Variants of a nanobody designed against a HigA antitoxin

An aspartate projects from a helix of the target, near prolines and methionines, and forms hydrogen bonds with a loop of the binder. The target is a HigA-family addiction module antidote protein from Pseudomonadota, and the binder is a 116-residue nanobody. All structures and outcomes here come from computed predictions rather than measurements.

Target sequence: MPMHDPPHPGQSLREDILPAINMSISALALHLGYSRGQLSTIINGHAGISAELAYRLELAGLGNARMWLAMQAAYDLWQAEHREHPPIKRLHVSQ

Starting binder sequence: QLQLVESGGGLVQAGGSLRLSCTASGSIMGMGWFRQGPGKEREFVAYIFMFSGLIYYADSVKGRFTISRDNAKNTLYLQMNSLKSEDTAVYYCAAIDLGADDEEVWGKGTRVTVSS

Modelled complex:
Amino acid sequence: MPMHDPPHPGQSLREDILPAINMSISALALHLGYSRGQLSTIINGHAGISAELAYRLELAGLGNARMWLAMQAAYDLWQAEHREHPPIKRLHVSQ
Amino acid sequence: QLQLVESGGGLVQAGGSLRLSCTASGSIMGMGWFRQGPGKEREFVAYIFMFSGLIYYADSVKGRFTISRDNAKNTLYLQMNSLKSEDTAVYYCAAIDLGADDEEVWGKGTRVTVSS
Repeated sequence: MPMHDPPHPGQSLREDILPAINMSISALALHLGYSRGQLSTIINGHAGISAELAYRLELAGLGNARMWLAMQAAYDLWQAEHREHPPIKRLHVSQ
Repeated sequence: QLQLVESGGGLVQAGGSLRLSCTASGSIMGMGWFRQGPGKEREFVAYIFMFSGLIYYADSVKGRFTISRDNAKNTLYLQMNSLKSEDTAVYYCAAIDLGADDEEVWGKGTRVTVSS
């Protein structure tokens, strides 16, 4: 399969999780012990899902912490791969 | 009570293909695959969210594995191509269950062995 741009994990929070549990961003944030602003930033793809949030989502029954972190890592890696970088040469281990 | 039943595991040569299936006994918000190789922690493989259709893959399998669903059969598939020895693992189907006690629902697993 050709490479594709993975969606930010916050998109699934917005499009699948919140509707499925019939909660607003504010209500979910309160439940998780986050401010609405913090959660909104993640849901809109402007911040990543931290290990802490991933674990709180798991405690709330909203997926698996390792799932959320792997999804975030795939997104972050794709973003990094498609950003400009200074020239970096391969290193070799000489024995 | 939501139940998940995996099938399709087996022995395959490197470079080969297998298709795993997972049949769910009830309604779910999303389903996916995890795997656990010898001496390793369980790791994420792929996931599909049912309402949006959003699909996520672990970086180690993107371009080789394809997740899909047959809604009529309530069945999740994982098509695994270009298999490598490092894909050897027990593969588990998992679902987000929004039931009262909200335990993560897992299948019993199906073993995949990739030989050289």

Numbering is sequential along each chain and follows no antibody scheme. The aspartate is target D16, met by binder F51 and S52. Nearby, binder F49, L54 and Y56 cover a surface that includes target P7, S12 and M71, while binder F34, F44 and Y47 gather around target M67. Each mutant is compared with the parent sequence, meaning the best design so far. All changes are in the binder, as are all residues not marked as the target's.

(1) The F51N+Y56M+D102H combination is predicted to hurt binding severely. In the parent sequence, Y56 lies against target P7, P9, S12 and M71 and hydrogen-bonds to the backbone of target H8. F51 makes a backbone hydrogen bond with target D16, and D102 is peripheral. The mutant cannot be placed reliably on the target. Loss of the tyrosine is a plausible cause, but the three effects cannot be separated.

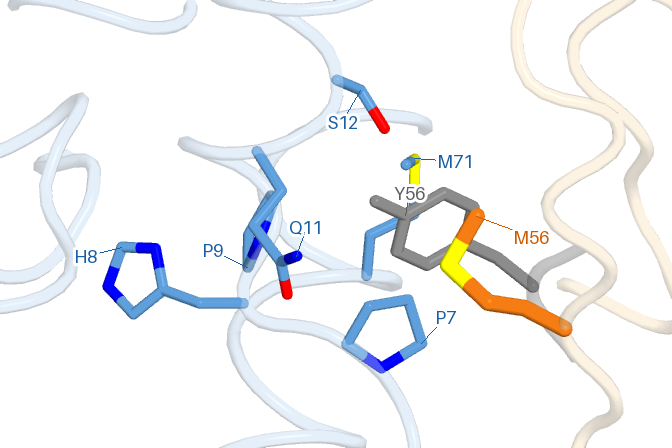
Y56M is shown beside target P7, H8, P9, S12 and M71, with the old side chain gray, the new one orange and target residues blue. Only one of the repeated predictions is pictured each time, with dashes for its possible hydrogen bonds; the text follows the consensus of the predictions, so the two can differ.

(2) Once F49I is made, the modelled interaction is greatly undermined. F49 rests against target S12, D16 and M71, whereas the mutant has no dependable bound structure. Isoleucine is also hydrophobic, which suggests that this site needs the reach or flat shape of the ring.

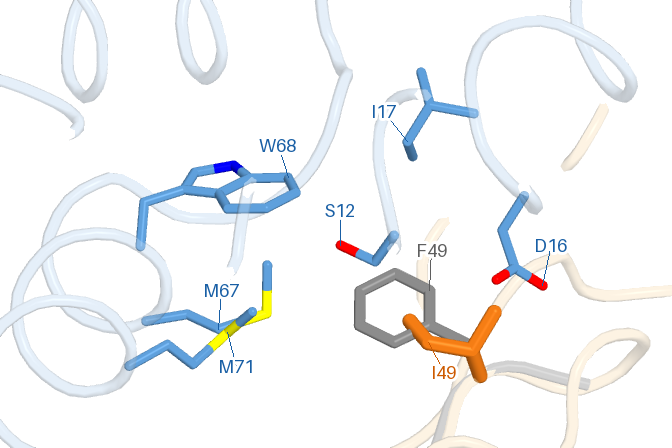
F49I is overlaid on the parent pose, near target S12, D16, W68 and M71.

(3) With F49H, the binder is predicted to underperform the parent sequence by a wide margin. No convincing complex emerges. Histidine retains a ring but is smaller and more polar, so it probably fills the space beside target M71 poorly.

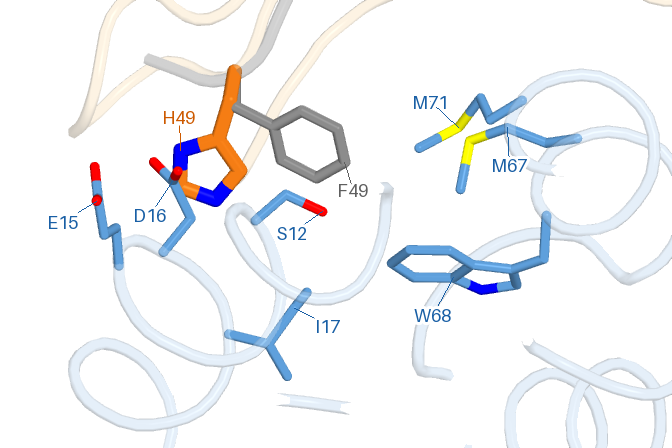
F49H is overlaid on the parent pose, among target S12, D16, M67, W68 and M71.

(4) With L54R, the binder likely ranks below the parent sequence in predicted affinity. Arginine keeps the leucine's contacts with target P7 and Q11 but loses target S12. It adds a hydrogen bond to target Q11 and a salt bridge to target E15, and its neighbors also gain contacts. These additions may not repay the cost of desolvating and ordering a long polar side chain.

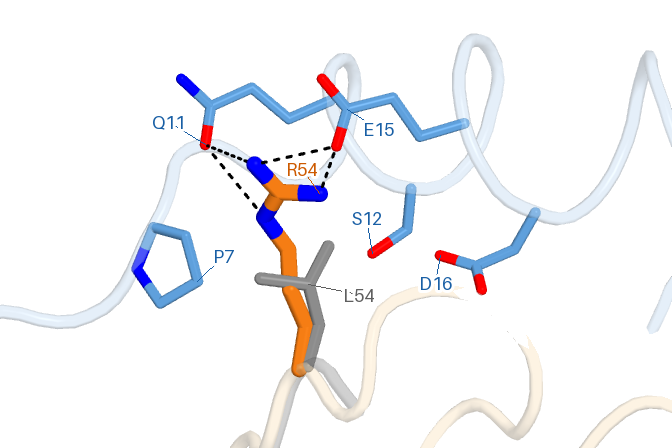
L54R is shown with target P7, Q11, S12 and E15.

(5) The D102N mutant is predicted to bind the target better. Both side chains only graze target A60 and G61, with asparagine also brushing target I21, so direct contacts do not explain the gain. Removing a negative charge beside a nonpolar surface may help. D102N is carried forward.

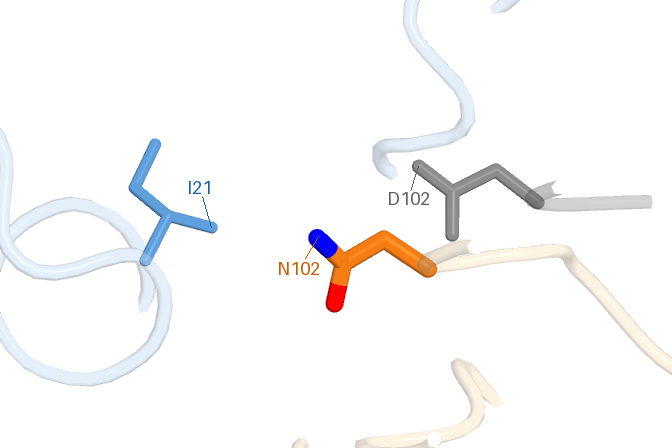
D102N is shown near target I21, with the earlier binder overlaid on the new pose.

(6) When introduced into this binder, L54Q impairs predicted binding. Glutamine stays against target P7 and Q11 and trades packing on target S12 for hydrogen bonds to target S12 and E15. Elsewhere, Y47 and Y56 gain contacts while D59 leaves target L77. As with arginine, a long polar side chain here seems to cost more than its bonds return.

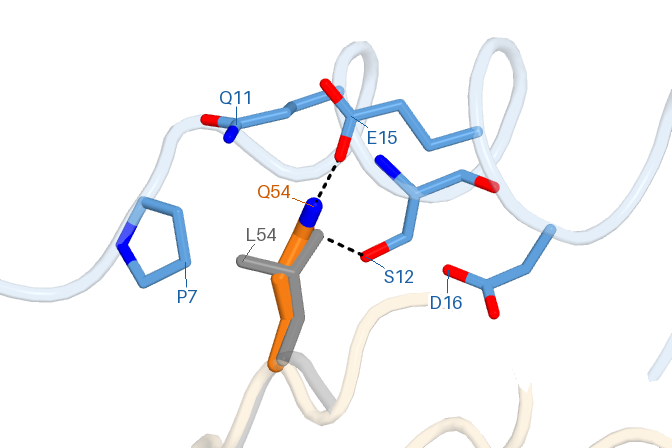
L54Q is shown beside target P7, Q11, S12 and E15.

(7) The M50H+E103I+E104S combination is expected to hurt binding. Positions 50 and 103 make only marginal contact before and after. E104, however, lies against target G63 and N64 and hydrogen-bonds to the latter, and the shorter serine loses these interactions. That is the likeliest cause, although E104S is not tested alone.

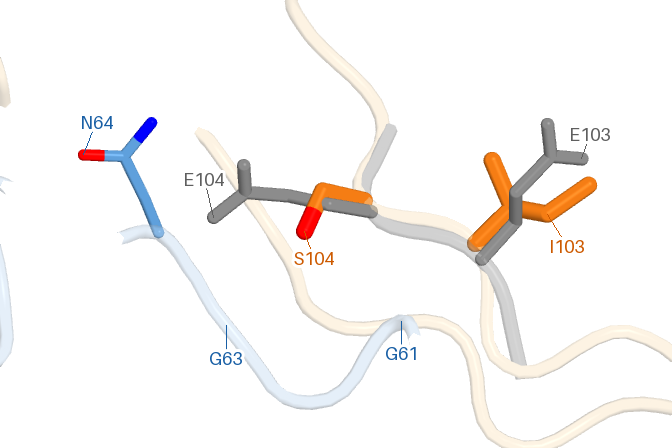
E104S and E103I are shown with target G61, G63 and N64.

(8) Once Y56L is made, the computed interaction is severely undermined, and no reliable binding mode remains. Leucine has neither the ring that spreads over target P7, P9 and M71 nor a hydroxyl to offer the backbone of target H8. This single change supports the suspicion about Y56 in mutant 1.

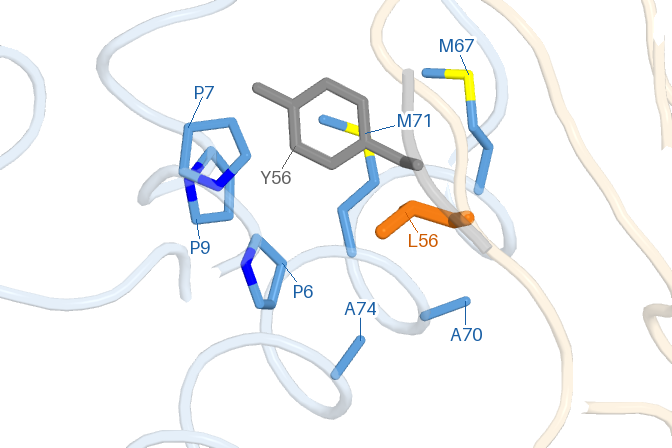
Y56L is shown among target P6, P7, P9, M67 and M71.

(9) With S52F+L54I+E103G, the binder is predicted to fall far short of the parent sequence. Its placement on the target becomes uncertain. Phenylalanine removes the S52 hydroxyl that bonds to target D16 and may crowd that site, although the other two changes could contribute.

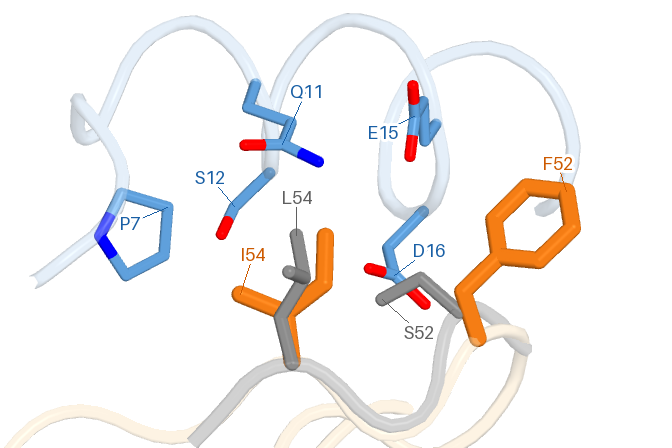
L54I and S52F are shown near target P7, Q11, S12, E15 and D16.

(10) With L54A, the binder likely ranks alongside the parent sequence in predicted affinity. Alanine gives up most of the contact with target P7, Q11 and S12, while Y56 reaches target P6 and moves its hydrogen bond from the backbone of target H8 to that of target P7. The leucine's packing appears dispensable, but the change is not retained.

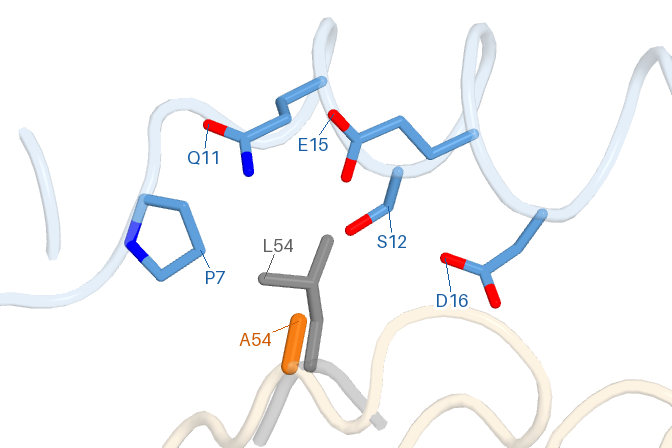
L54A is shown with target P7, Q11 and S12.

(11) The F51R mutant is predicted to bind the target better. Arginine preserves the backbone hydrogen bond with target D16 and the contact with target P19, and exchanges packing on target D16 and A20 for a hydrogen bond to the backbone of target E15. Its positive charge may also suit this acidic stretch, although no salt bridge is modelled. F51R joins the parent sequence.

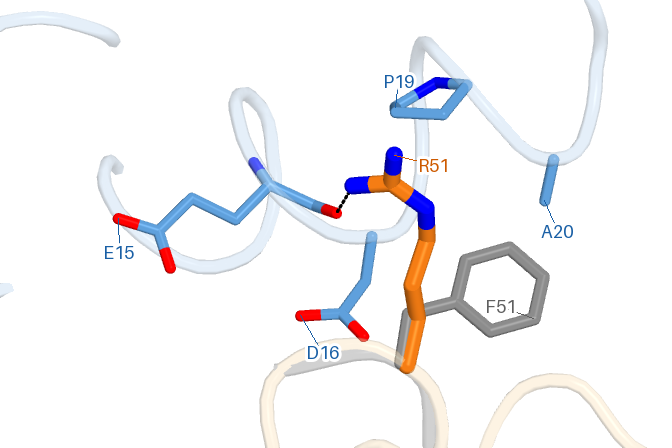
F51R is shown beside target E15, D16, P19 and A20.

(12) When introduced into the binder carrying R51, L54A has essentially no effect on predicted binding. Contact with target P7, Q11 and S12 again fades, and Y56 shifts much as before, now also hydrogen-bonding to target S12. That adjustment may compensate for the smaller side chain. The parent sequence keeps leucine.

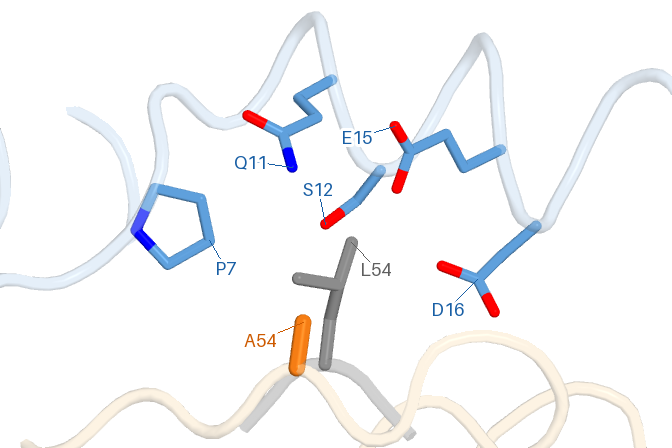
L54A is shown near target P7, Q11, S12, E15 and D16.

(13) The N102R change is neutral for predicted binding. Arginine reaches target I21, whereas asparagine only skims target A60, G61 and L62. Their equivalence suggests that losing the original aspartate matters more than adding contact here. Asparagine stays.

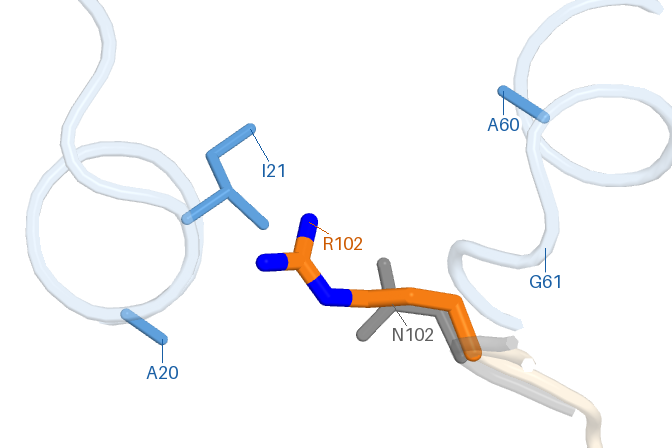
N102R is shown with target A20, I21, A60 and G61.

(14) Once I28A+M29V+E103G is made, the modelled interaction is strengthened. Position 29 keeps target A20 and exchanges target I17 for target D16. Position 28 has no lasting contact in either form, and G103 only brushes target G61. Elsewhere, R42 gains a backbone hydrogen bond with target R66, and D59 loses contact with target L77. No single change can be credited, and all three are carried forward.

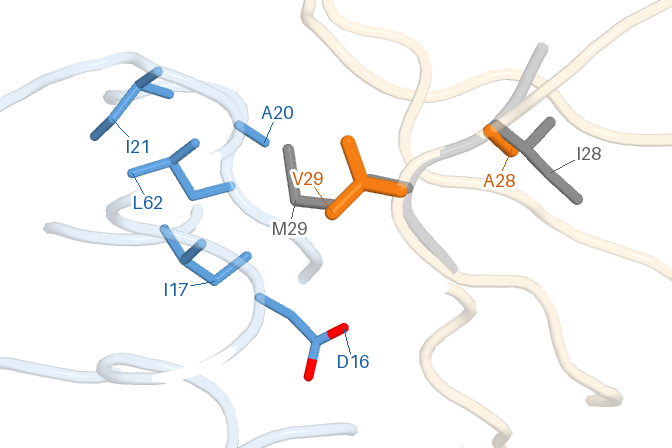
M29V and I28A are shown near target D16, I17, A20 and I21.

(15) With F49V+R51H+G103Y, the binder is expected to underperform the parent sequence badly. No trustworthy complex is obtained. The changes remove both the ring lying against target S12, D16, W68 and M71 and the arginine bonded to target E15. Mutants 2 and 3 suggest that F49V could suffice, though it is not isolated here.

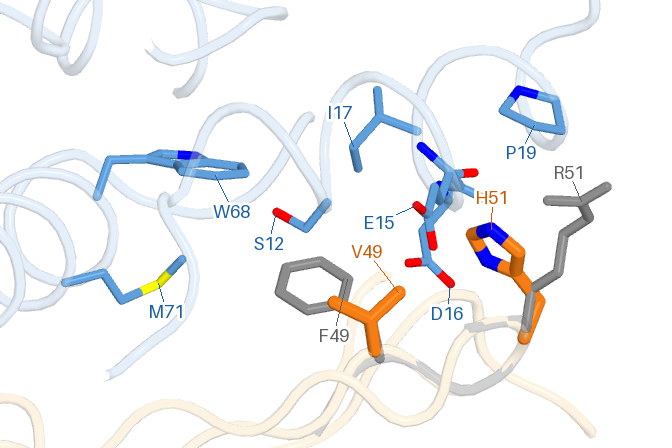
F49V and R51H are overlaid on the parent pose, near target E15, D16, P19, W68 and M71.

(16) With Y47R+S52R+L54D, the binder likely ranks far below the parent sequence in predicted affinity. R47 still touches target M67, but R52 loses the serine's hydrogen bonds with target D16, and D54 places a negative charge near that same aspartate. Y56 and R42 also lose contacts. Disruption around target D16 is a reasonable explanation, with each change's share unknown.

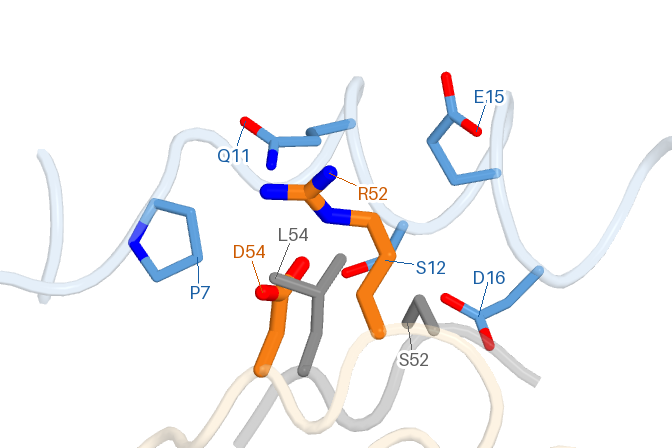
L54D and S52R are shown beside target P7, S12, E15 and D16.

(17) The F49E mutant is predicted to bind the target far worse. Glutamate hydrogen-bonds to target S12 but loses target W68 and M71 and sits close to target D16. Charge repulsion probably compounds the loss of the large nonpolar ring, a loss common to every replacement tried here.

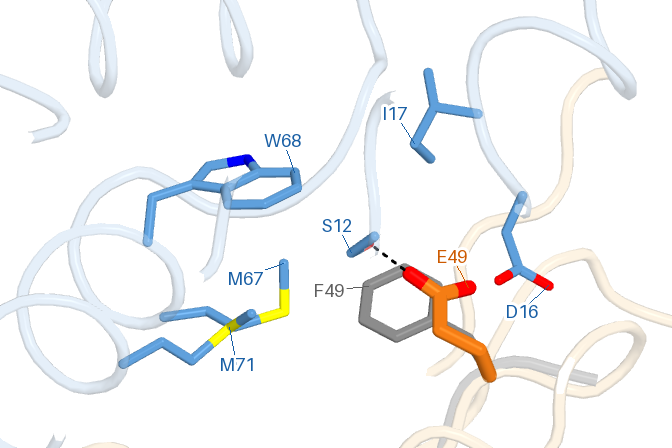
F49E is shown among target S12, D16, W68 and M71.

The best design overall is mutant 14, which carries I28A+M29V+F51R+D102N+E103G relative to the start. It is predicted to bind far better than the starting binder, and its interface is modelled with confidence.

Final binder sequence: QLQLVESGGGLVQAGGSLRLSCTASGSAVGMGWFRQGPGKEREFVAYIFMRSGLIYYADSVKGRFTISRDNAKNTLYLQMNSLKSEDTAVYYCAAIDLGADNGEVWGKGTRVTVSS

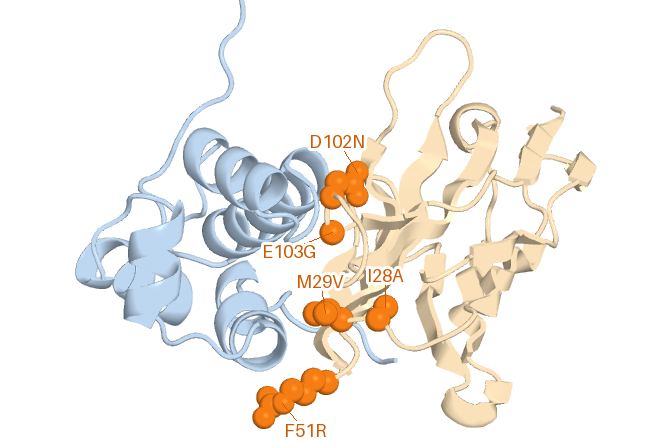
The whole final complex is shown with the target pale blue, the binder pale orange and side chains that differ from the start as orange spheres.

The predictions favor a binder built around two aromatic residues: phenylalanine at 49, against target S12, D16, W68 and M71, and tyrosine at 56, spanning target P7 to P9 and bonding to the backbone there. Near target E15 and D16, they favor arginine over phenylalanine at 51. Serine at 52, bonded to target D16, and glutamate at 104, bonded to target N64, also appear worth keeping, though that evidence comes from combined changes. F34, F44 and Y47 cover target M67, and E41 pairs with target R66, but none is tested alone.

Position 54 accepts leucine or alanine, and position 102 does well with asparagine or arginine. A28, V29 and G103 are favored as a set. The predictions disfavor smaller or polar replacements for F49, aliphatic replacements for Y56, long polar side chains at 54 and aspartate at 102, and probably also bulk at 52 and any negative charge brought close to target D16.